Engineer: The target is a RelE/ParE family toxin from an Ignavibacteria type II toxin-antitoxin system: MHKIEILASADKALKKINPKDRALIAGEINKLSKNPRPYGYKKLKGTKFYRIRIGNFRVIYQINNKKLLVLVVRIAHRKEVYKK

The starting binder is an antibody Fv: VH: QVQLLESGGKLVKPGGSLRLSCAASGFSINYYMMIWIRQAPGKGLEWISYIIPVLNEKIYADSLMGRFTISRDNAKNSLYLQMNSLRTEDTAVYYCARFDYFELENGYKTIALAHWGQGTLVTVSS VL: DIVMTQSPLSLPVTPGEPASISCRSSQSLLDSNGDNLLEWYLQKPGQSPQLLIYLASNRLSGVPDRFSGSGSGTDFTLKISRVEAEDAGVYYCMQTVQDPITFGGGTKVEIK

Predicted structure:
């Protein structure tokens, strides 16, 4: 079982999302504790980041197997992911 | 079987404090978005607060002016509402409810409030 | 805050007649994904609210097909094609598109 932590910036982004999608995203993030590479995950090429999709939202995270930790670093709408 | 049972409602004087409990069974409260909603006698429904699963984010109605605190105890599988500085306008039936997850025919998912407790009455009167 | 306005406030209905309940919001209930985040509830006398419709038009499993929801954006309608005695109670709409979560004021359906 991996512990779930969220960066403050991702938490702030989550707070701007409507209550429905916020709950759906939180539920999918929770599933990462049991399986940090669930069906439909993607490892982002050239990075240490992984991505899952919840509707039009993307959750970007890191996996630290030494600490048994999943760190959520970004939560964004599909269109916002391409804006840096 | 999913059940929610509120308790702790009683008569209190203005300025008093009261903690409401919502005992959950048939599911783990840690994995669901949980919500408090109240209904003053003869009036409509008013959202109070919700808590997001795992992440512990708590959101409150601004009208409460910081007087209420939502919390949960995963070991007791219970949701709480601590109410302080109670006023007569806080007189209501207080419901806890759970957002359920639904899968649509196209495979997409959503949530909705499909499980409600039966409510507990709080009366604030001198 | 999104204000949810229901009409009519009271709706006396003869059994077997249709009923139509309006819910209007002060802002669009469309989320960034194009979903209308509106739910309909029935509170029968002495009971807790029960979910009927989610995403404006999706009927909860077990809800009779005489109930239907429609609308988009700011204007929504719940229809009961033939009202039965068990349909009496107060109907509420609710939005989850933004905090605070808000409800309509209710429409009391009474059987004549």
């Amino acid at each position: 079982m991996h512990k779930i932590e969220i960066l403050a910036s991702a938490d702030k982004a989550l707070k701007k999302i409507n209550p429905k999608d916020r709950a759906l995203i939180a539920g999918e993030i929770n599933k990462l504790s049991k399986n940090p590479r669930p069906y439909g995950y993607k490892k982002l090429k050239g990075t240490k980041f992984y991505r899952i999709r919840i509707g039009n939202f993307r959750v970007i995270y890191q996996i630290n197997n030494k600490k048994l930790l999943v760190l959520v670093v970004r939560i964004a709408h599909r269109k916002e992911v391409y804006k840096k | 079987q999913v059940q929610l049972l509120e308790s702790g409602g009683k008569l209190v004087k203005p300025g008093g404090s009261l903690r409401l409990s919502c005992a959950a069974s048939g599911f783990s409260i840690n994995y669901y978005m949980m919500i408090w909603i109240r209904q003053a006698p003869g009036k409509g429904l008013e959202w109070i607060s919700y808590i997001i699963p795992v992440l512990n984010e708590k959101i409150y109605a601004d009208s409460l002016m910081g007087r209420f605190t939502i919390s949960r105890d995963n070991a007791k599988n219970s949701l709480y509402l601590q109410m302080n500085s109670l006023r007569t306008e806080d007189t209501a039936v207080y419901y806890c409810a759970r957002f359920d997850y639904f899968e649509l025919e196209n495979g997409y998912k959503t949530i909705a409030l499909a499980h409600w407790g039966q409510g507990t009455l709080v009366t604030v009167s001198s | 805050d999104i204000v949810m306005t229901q009409s009519p406030l009271s709706l006396p209905v003869t059994p077997g007649e249709p009923a139509s309940i309006s819910c209007r919001s002060s802002q669009s209930l469309l989320d960034s994904n194009g979903d209308n985040l509106l739910e309909w509830y029935l509170q029968k006398p002495g009971q807790s609210p029960q979910l009927l419709i989610y995403l404006a038009s999706n009927r909860l499993s077990g809800v009779p097909d005489r109930f239907s929801g429609s609308g988009s954006g700011t204007d929504f309608t719940l229809k009961i094609s033939r009202v039965e005695a068990e349909d009496a109670g107060v109907y509420y709409c609710m939005q989850t598109v933004q905090d605070p979560i808000t409800f309509g004021g209710g429409t009391k359906v009474e059987i004549k």

Where does it sit?

Analyst: Mainly along the target helix from P19 to K31, numbering each chain sequentially. The heavy chain covers nonpolar target residues A23, L24 and A26, while light-chain aspartates pair with target K20 and R22. All structures and effects on binding here are a prediction model's presumably reasonable guesses, not measurements.

Engineer: The first trial changes heavy-chain Y to S at position 101 and light-chain I to L at position 101. How does it compare with the parent sequence, our best so far?

Analyst: It scores about level, so neither is kept. Serine gives up most of the tyrosine's contact with target L24, while leucine still rests on target P19.

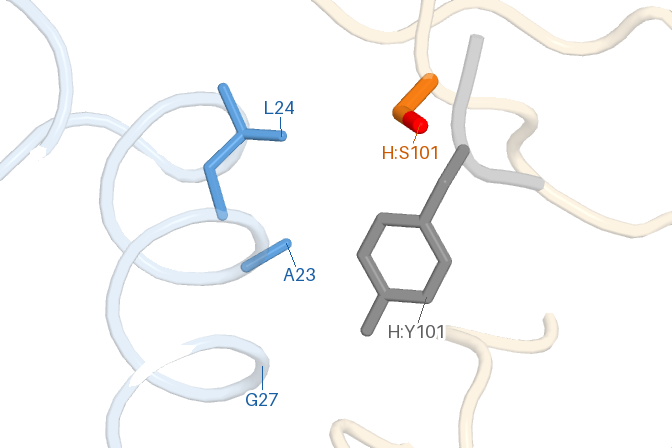
Heavy-chain Y (gray) to S (orange) at position 101, with target A23, L24 and G27 in blue. These views use one predicted model apiece and draw its polar contacts as dashes; some don't hold up in repeat predictions, and the text doesn't count them.

Engineer: What about heavy-chain Y to F at position 101?

Analyst: Level again, and not adopted. The ring still lies against target L24, so the hydroxyl seems dispensable.

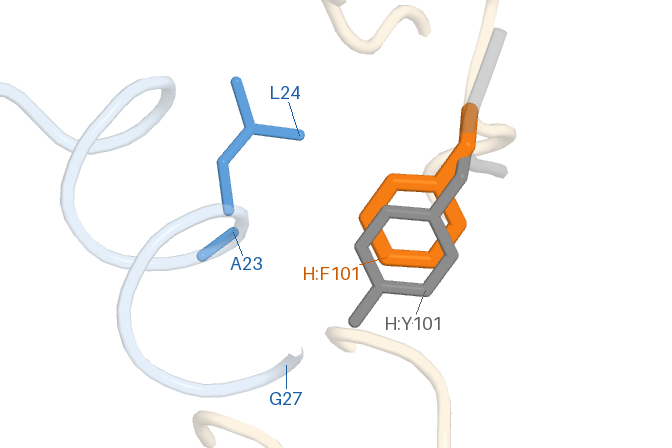
Heavy-chain Y to F at position 101, with target A23, L24 and G27.

Engineer: And heavy-chain E to I at position 57, with light-chain T to I at position 96?

Analyst: That scores above the parent sequence and replaces it. In CDR-H2, the glutamate touches target K15 but sits near the like-charged D11. Isoleucine instead meets target L14 and R22, plausibly trading repulsion for nonpolar contact. Light-chain position 96 only grazes the target either way, though this pairing cannot assign the credit.

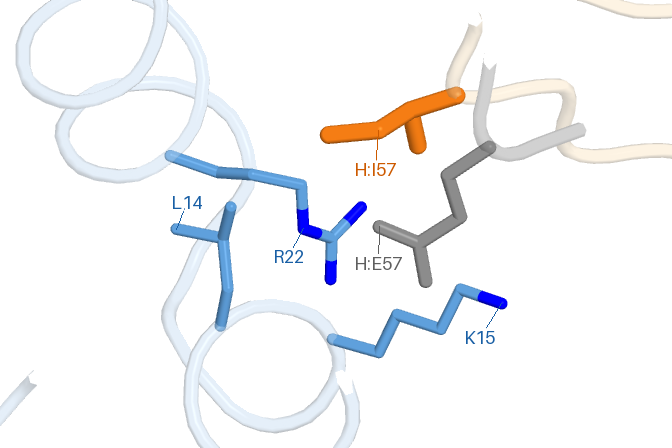
Heavy-chain E to I at position 57, with target L14, K15 and R22.

Engineer: What does heavy-chain I to T at position 52 do?

Analyst: It scores below the parent sequence and is dropped. Isoleucine spans target R22 and A23, whereas the smaller threonine reaches only R22. Heavy-chain I57 also loses touch with that arginine.

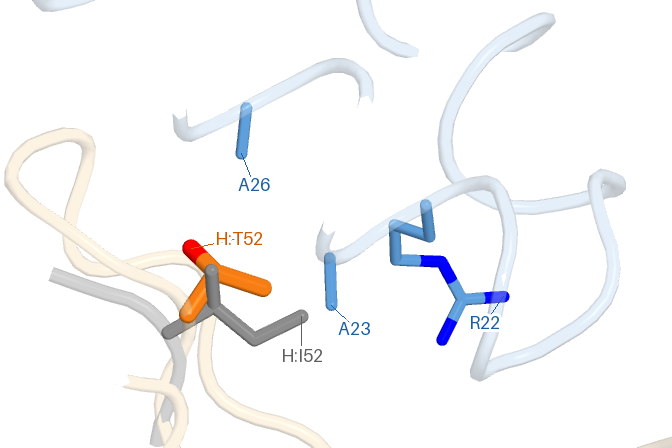
Heavy-chain I to T at position 52, with target R22, A23 and A26.

Engineer: And heavy-chain V to A at position 54?

Analyst: This scores above the parent sequence and carries forward. Alanine keeps valine's contact with target N30 and adds A26. A smaller side chain may let CDR-H2 settle closer to the helix.

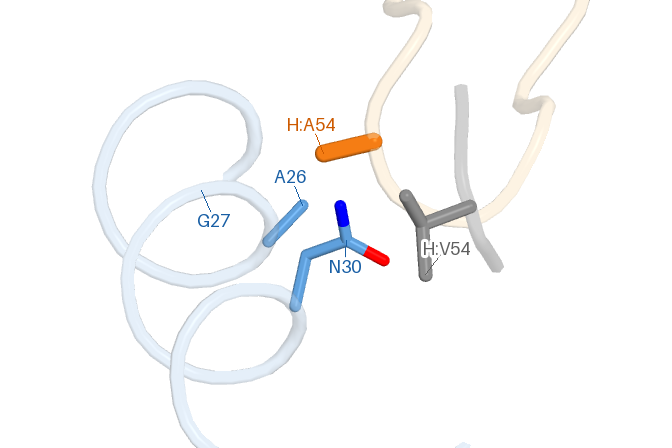
Heavy-chain V to A at position 54, with target A26, G27 and N30.

Engineer: How about heavy-chain L to W at position 55, with light-chain D to S at position 31?

Analyst: The pair scores far below the parent sequence, which stays. Tryptophan keeps target I6 and I29, loses A26, and adds I4, L14 and a hydrogen bond to D11. Serine forfeits the salt bridge to target K20, although light-chain D35 forms one. Heavy-chain Y50, I57 and Y108 lose packing, so the bulky ring may shift the interface, but either substitution could be responsible.

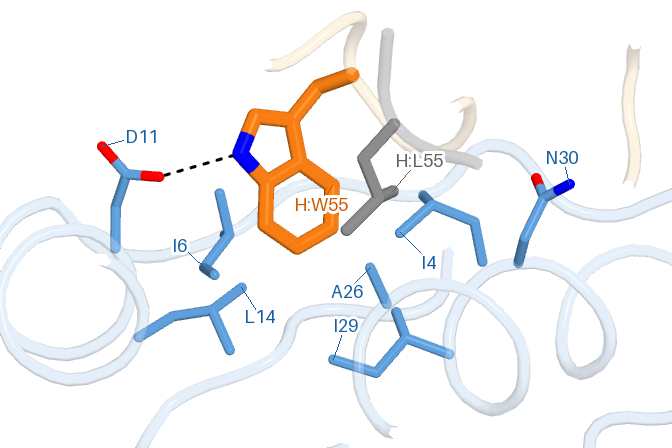
Heavy-chain L to W at position 55, with target residues including I4, I6, D11, L14 and I29.

Engineer: In heavy-chain CDR-H3, what about Y to F at position 108 with T to G at position 110?

Analyst: Together they score below the parent sequence and are discarded. Tyrosine lies against target G55 and hydrogen-bonds to N56, while phenylalanine, lacking the hydroxyl, holds no stable contact. Position 110 hardly meets the target, but glycine could loosen the loop.

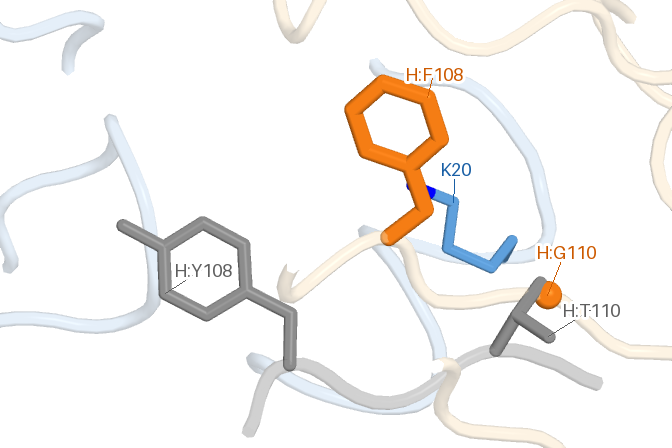
Heavy-chain Y to F at position 108 and T to G at position 110, with target K20 and the old binder overlaid on the new pose.

Engineer: And heavy-chain Y to R at position 50, with I to V at position 57?

Analyst: That trial scores far below the parent sequence and is dropped. The antibody cannot be placed reliably, so its new contacts are unknown. Tyrosine covers target P19 and hydrogen-bonds to R22, which the isoleucine also touches. An arginine facing R22 might be repelled.

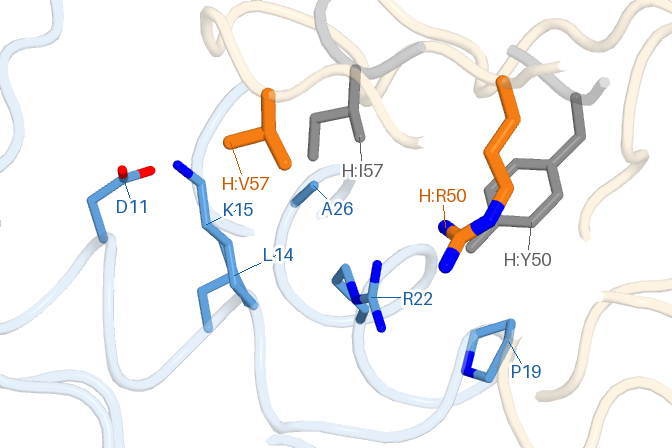
Heavy-chain Y to R at position 50 and I to V at position 57, with target residues including L14, P19 and R22.

Engineer: What happens with heavy-chain I to T at position 52, now alongside A54?

Analyst: It scores about the same as the parent sequence and is not kept. Threonine again loses target A23, which heavy-chain M33 picks up. This time heavy-chain Y31 gains target N30 and heavy-chain P53 gains A26, while other contacts lapse. Its cost seems to depend on its neighbors.

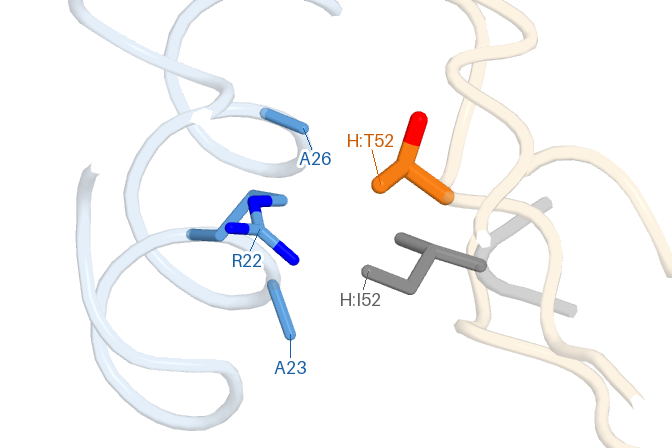
Heavy-chain I to T at position 52, beside target R22, A23 and A26.

Engineer: And that same substitution together with heavy-chain Y to D at position 31?

Analyst: The combination scores above the parent sequence, and both carry forward. In CDR-H1, aspartate hydrogen-bonds to target N30, where the tyrosine has no lasting contact. Threonine keeps target R22, and heavy-chain P53 settles against A26 and G27. Since threonine alone is neutral here, the aspartate probably supplies the gain, at least in this pairing.

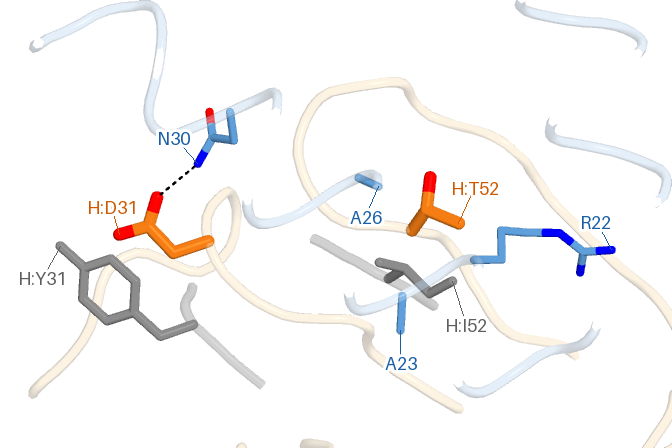
Heavy-chain I to T at position 52 and Y to D at position 31, with target R22, A23, A26 and N30.

Engineer: What about light-chain N to D at position 33?

Analyst: It ties with the parent sequence, which stands. The hydrogen bond to target N56 survives, and a new salt bridge to K20 may be offset by repulsion from target D21.

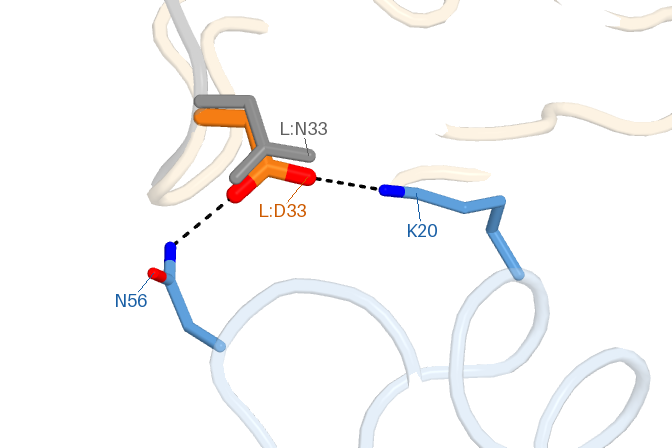
Light-chain N to D at position 33, with target K20 and N56.

Engineer: And heavy-chain A to V at position 54, with I to E at position 57?

Analyst: These reversions score far below the parent sequence and are rejected. Valine still touches target N30, but glutamate loses L14 and brings negative charge back beside target D11. That fits the earlier gains without separating the two effects.

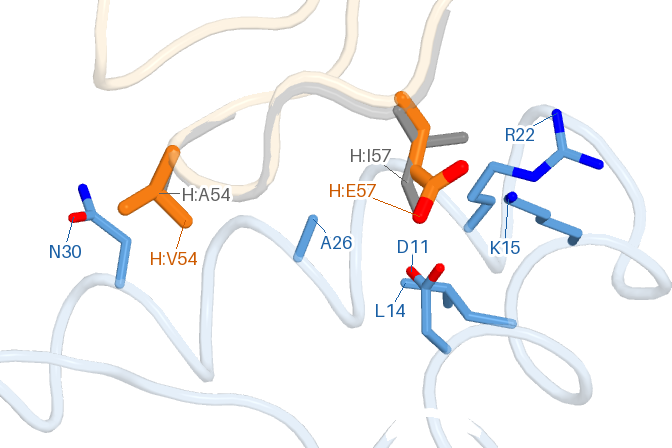
Heavy-chain I to E at position 57 and A to V at position 54, with target residues including D11, L14, K15 and N30.

Engineer: How does heavy-chain K to P at position 109 fare with light-chain V to D at position 97?

Analyst: It scores below the parent sequence, so neither stays. Proline retains contact with target L24 and removes a like charge near K31, but loses lysine's salt bridge to E28. That loss is a plausible cause, though the light-chain substitution, which only skims target N18 and P19, may contribute.

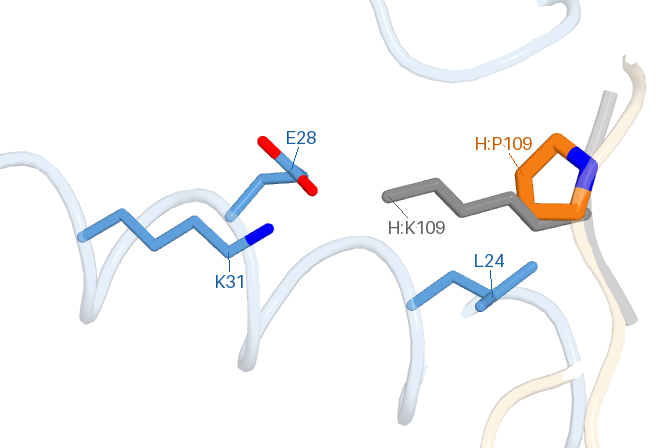
Heavy-chain K to P at position 109, with target L24, E28 and K31.

Engineer: And heavy-chain I to E at position 57, with light-chain I to L at position 96?

Analyst: This also scores below the parent sequence and is set aside. Glutamate keeps target L14 here but loses K15, and again lies near D11, suggesting repulsion as the common thread. Light-chain position 96 remains peripheral.

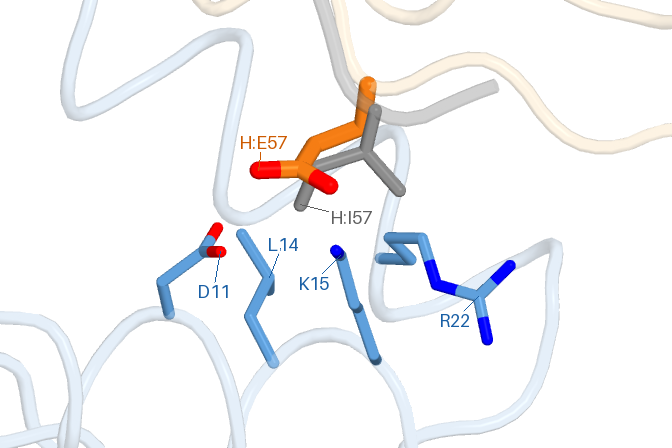
Heavy-chain I to E at position 57, with target D11, L14, K15 and R22.

Engineer: What about heavy-chain Y to E at position 50?

Analyst: It scores on a par with the parent sequence and is not adopted. A salt bridge to target R22 replaces tyrosine's hydrogen bond and its contact with P19, apparently an even trade.

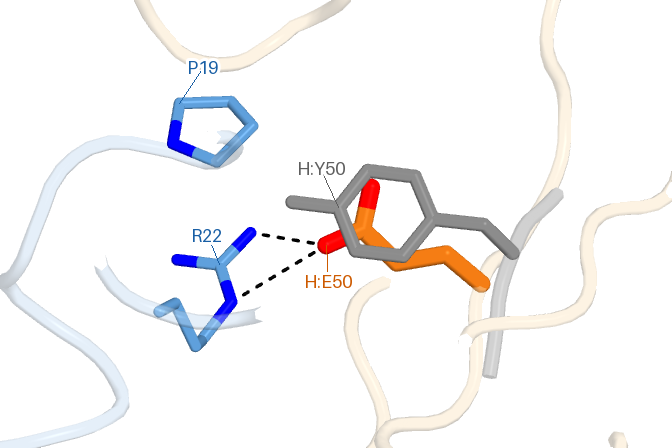
Heavy-chain Y to E at position 50, with target P19 and R22.

Engineer: Which design comes out best?

Analyst: The one from the tenth trial, carrying heavy-chain D31, T52, A54 and I57 and light-chain I96. It scores far above the start, with a confidently predicted interface: VH: QVQLLESGGKLVKPGGSLRLSCAASGFSINDYMMIWIRQAPGKGLEWISYITPALNIKIYADSLMGRFTISRDNAKNSLYLQMNSLRTEDTAVYYCARFDYFELENGYKTIALAHWGQGTLVTVSS VL: DIVMTQSPLSLPVTPGEPASISCRSSQSLLDSNGDNLLEWYLQKPGQSPQLLIYLASNRLSGVPDRFSGSGSGTDFTLKISRVEAEDAGVYYCMQIVQDPITFGGGTKVEIK

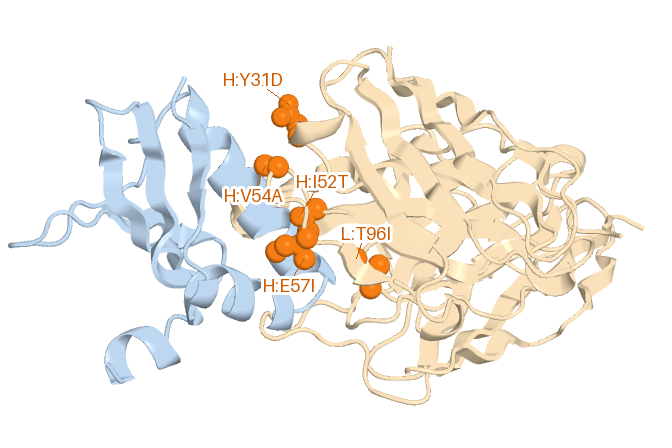
The final complex, with the target pale blue, the binder pale orange and side chains that differ from the start as orange spheres.

Engineer: So what does this target want from a binder?

Analyst: The predictions favor a close fit along its helix. On the heavy chain, that means a small residue at position 54 and a hydrogen-bond acceptor at 31, both facing target N30, and probably a nonpolar residue at 57 near L14. Heavy-chain position 50 accepts tyrosine or glutamate opposite target R22, and 101 is tolerant.

The remaining evidence comes from paired substitutions and is less certain. It favors keeping heavy-chain Y108 against target G55, heavy-chain K109 paired with target E28, and light-chain D31 paired with target K20. On the heavy chain, it argues against negative charge at 57, arginine at 50 and a bulky ring at 55, even one that touches more of the target.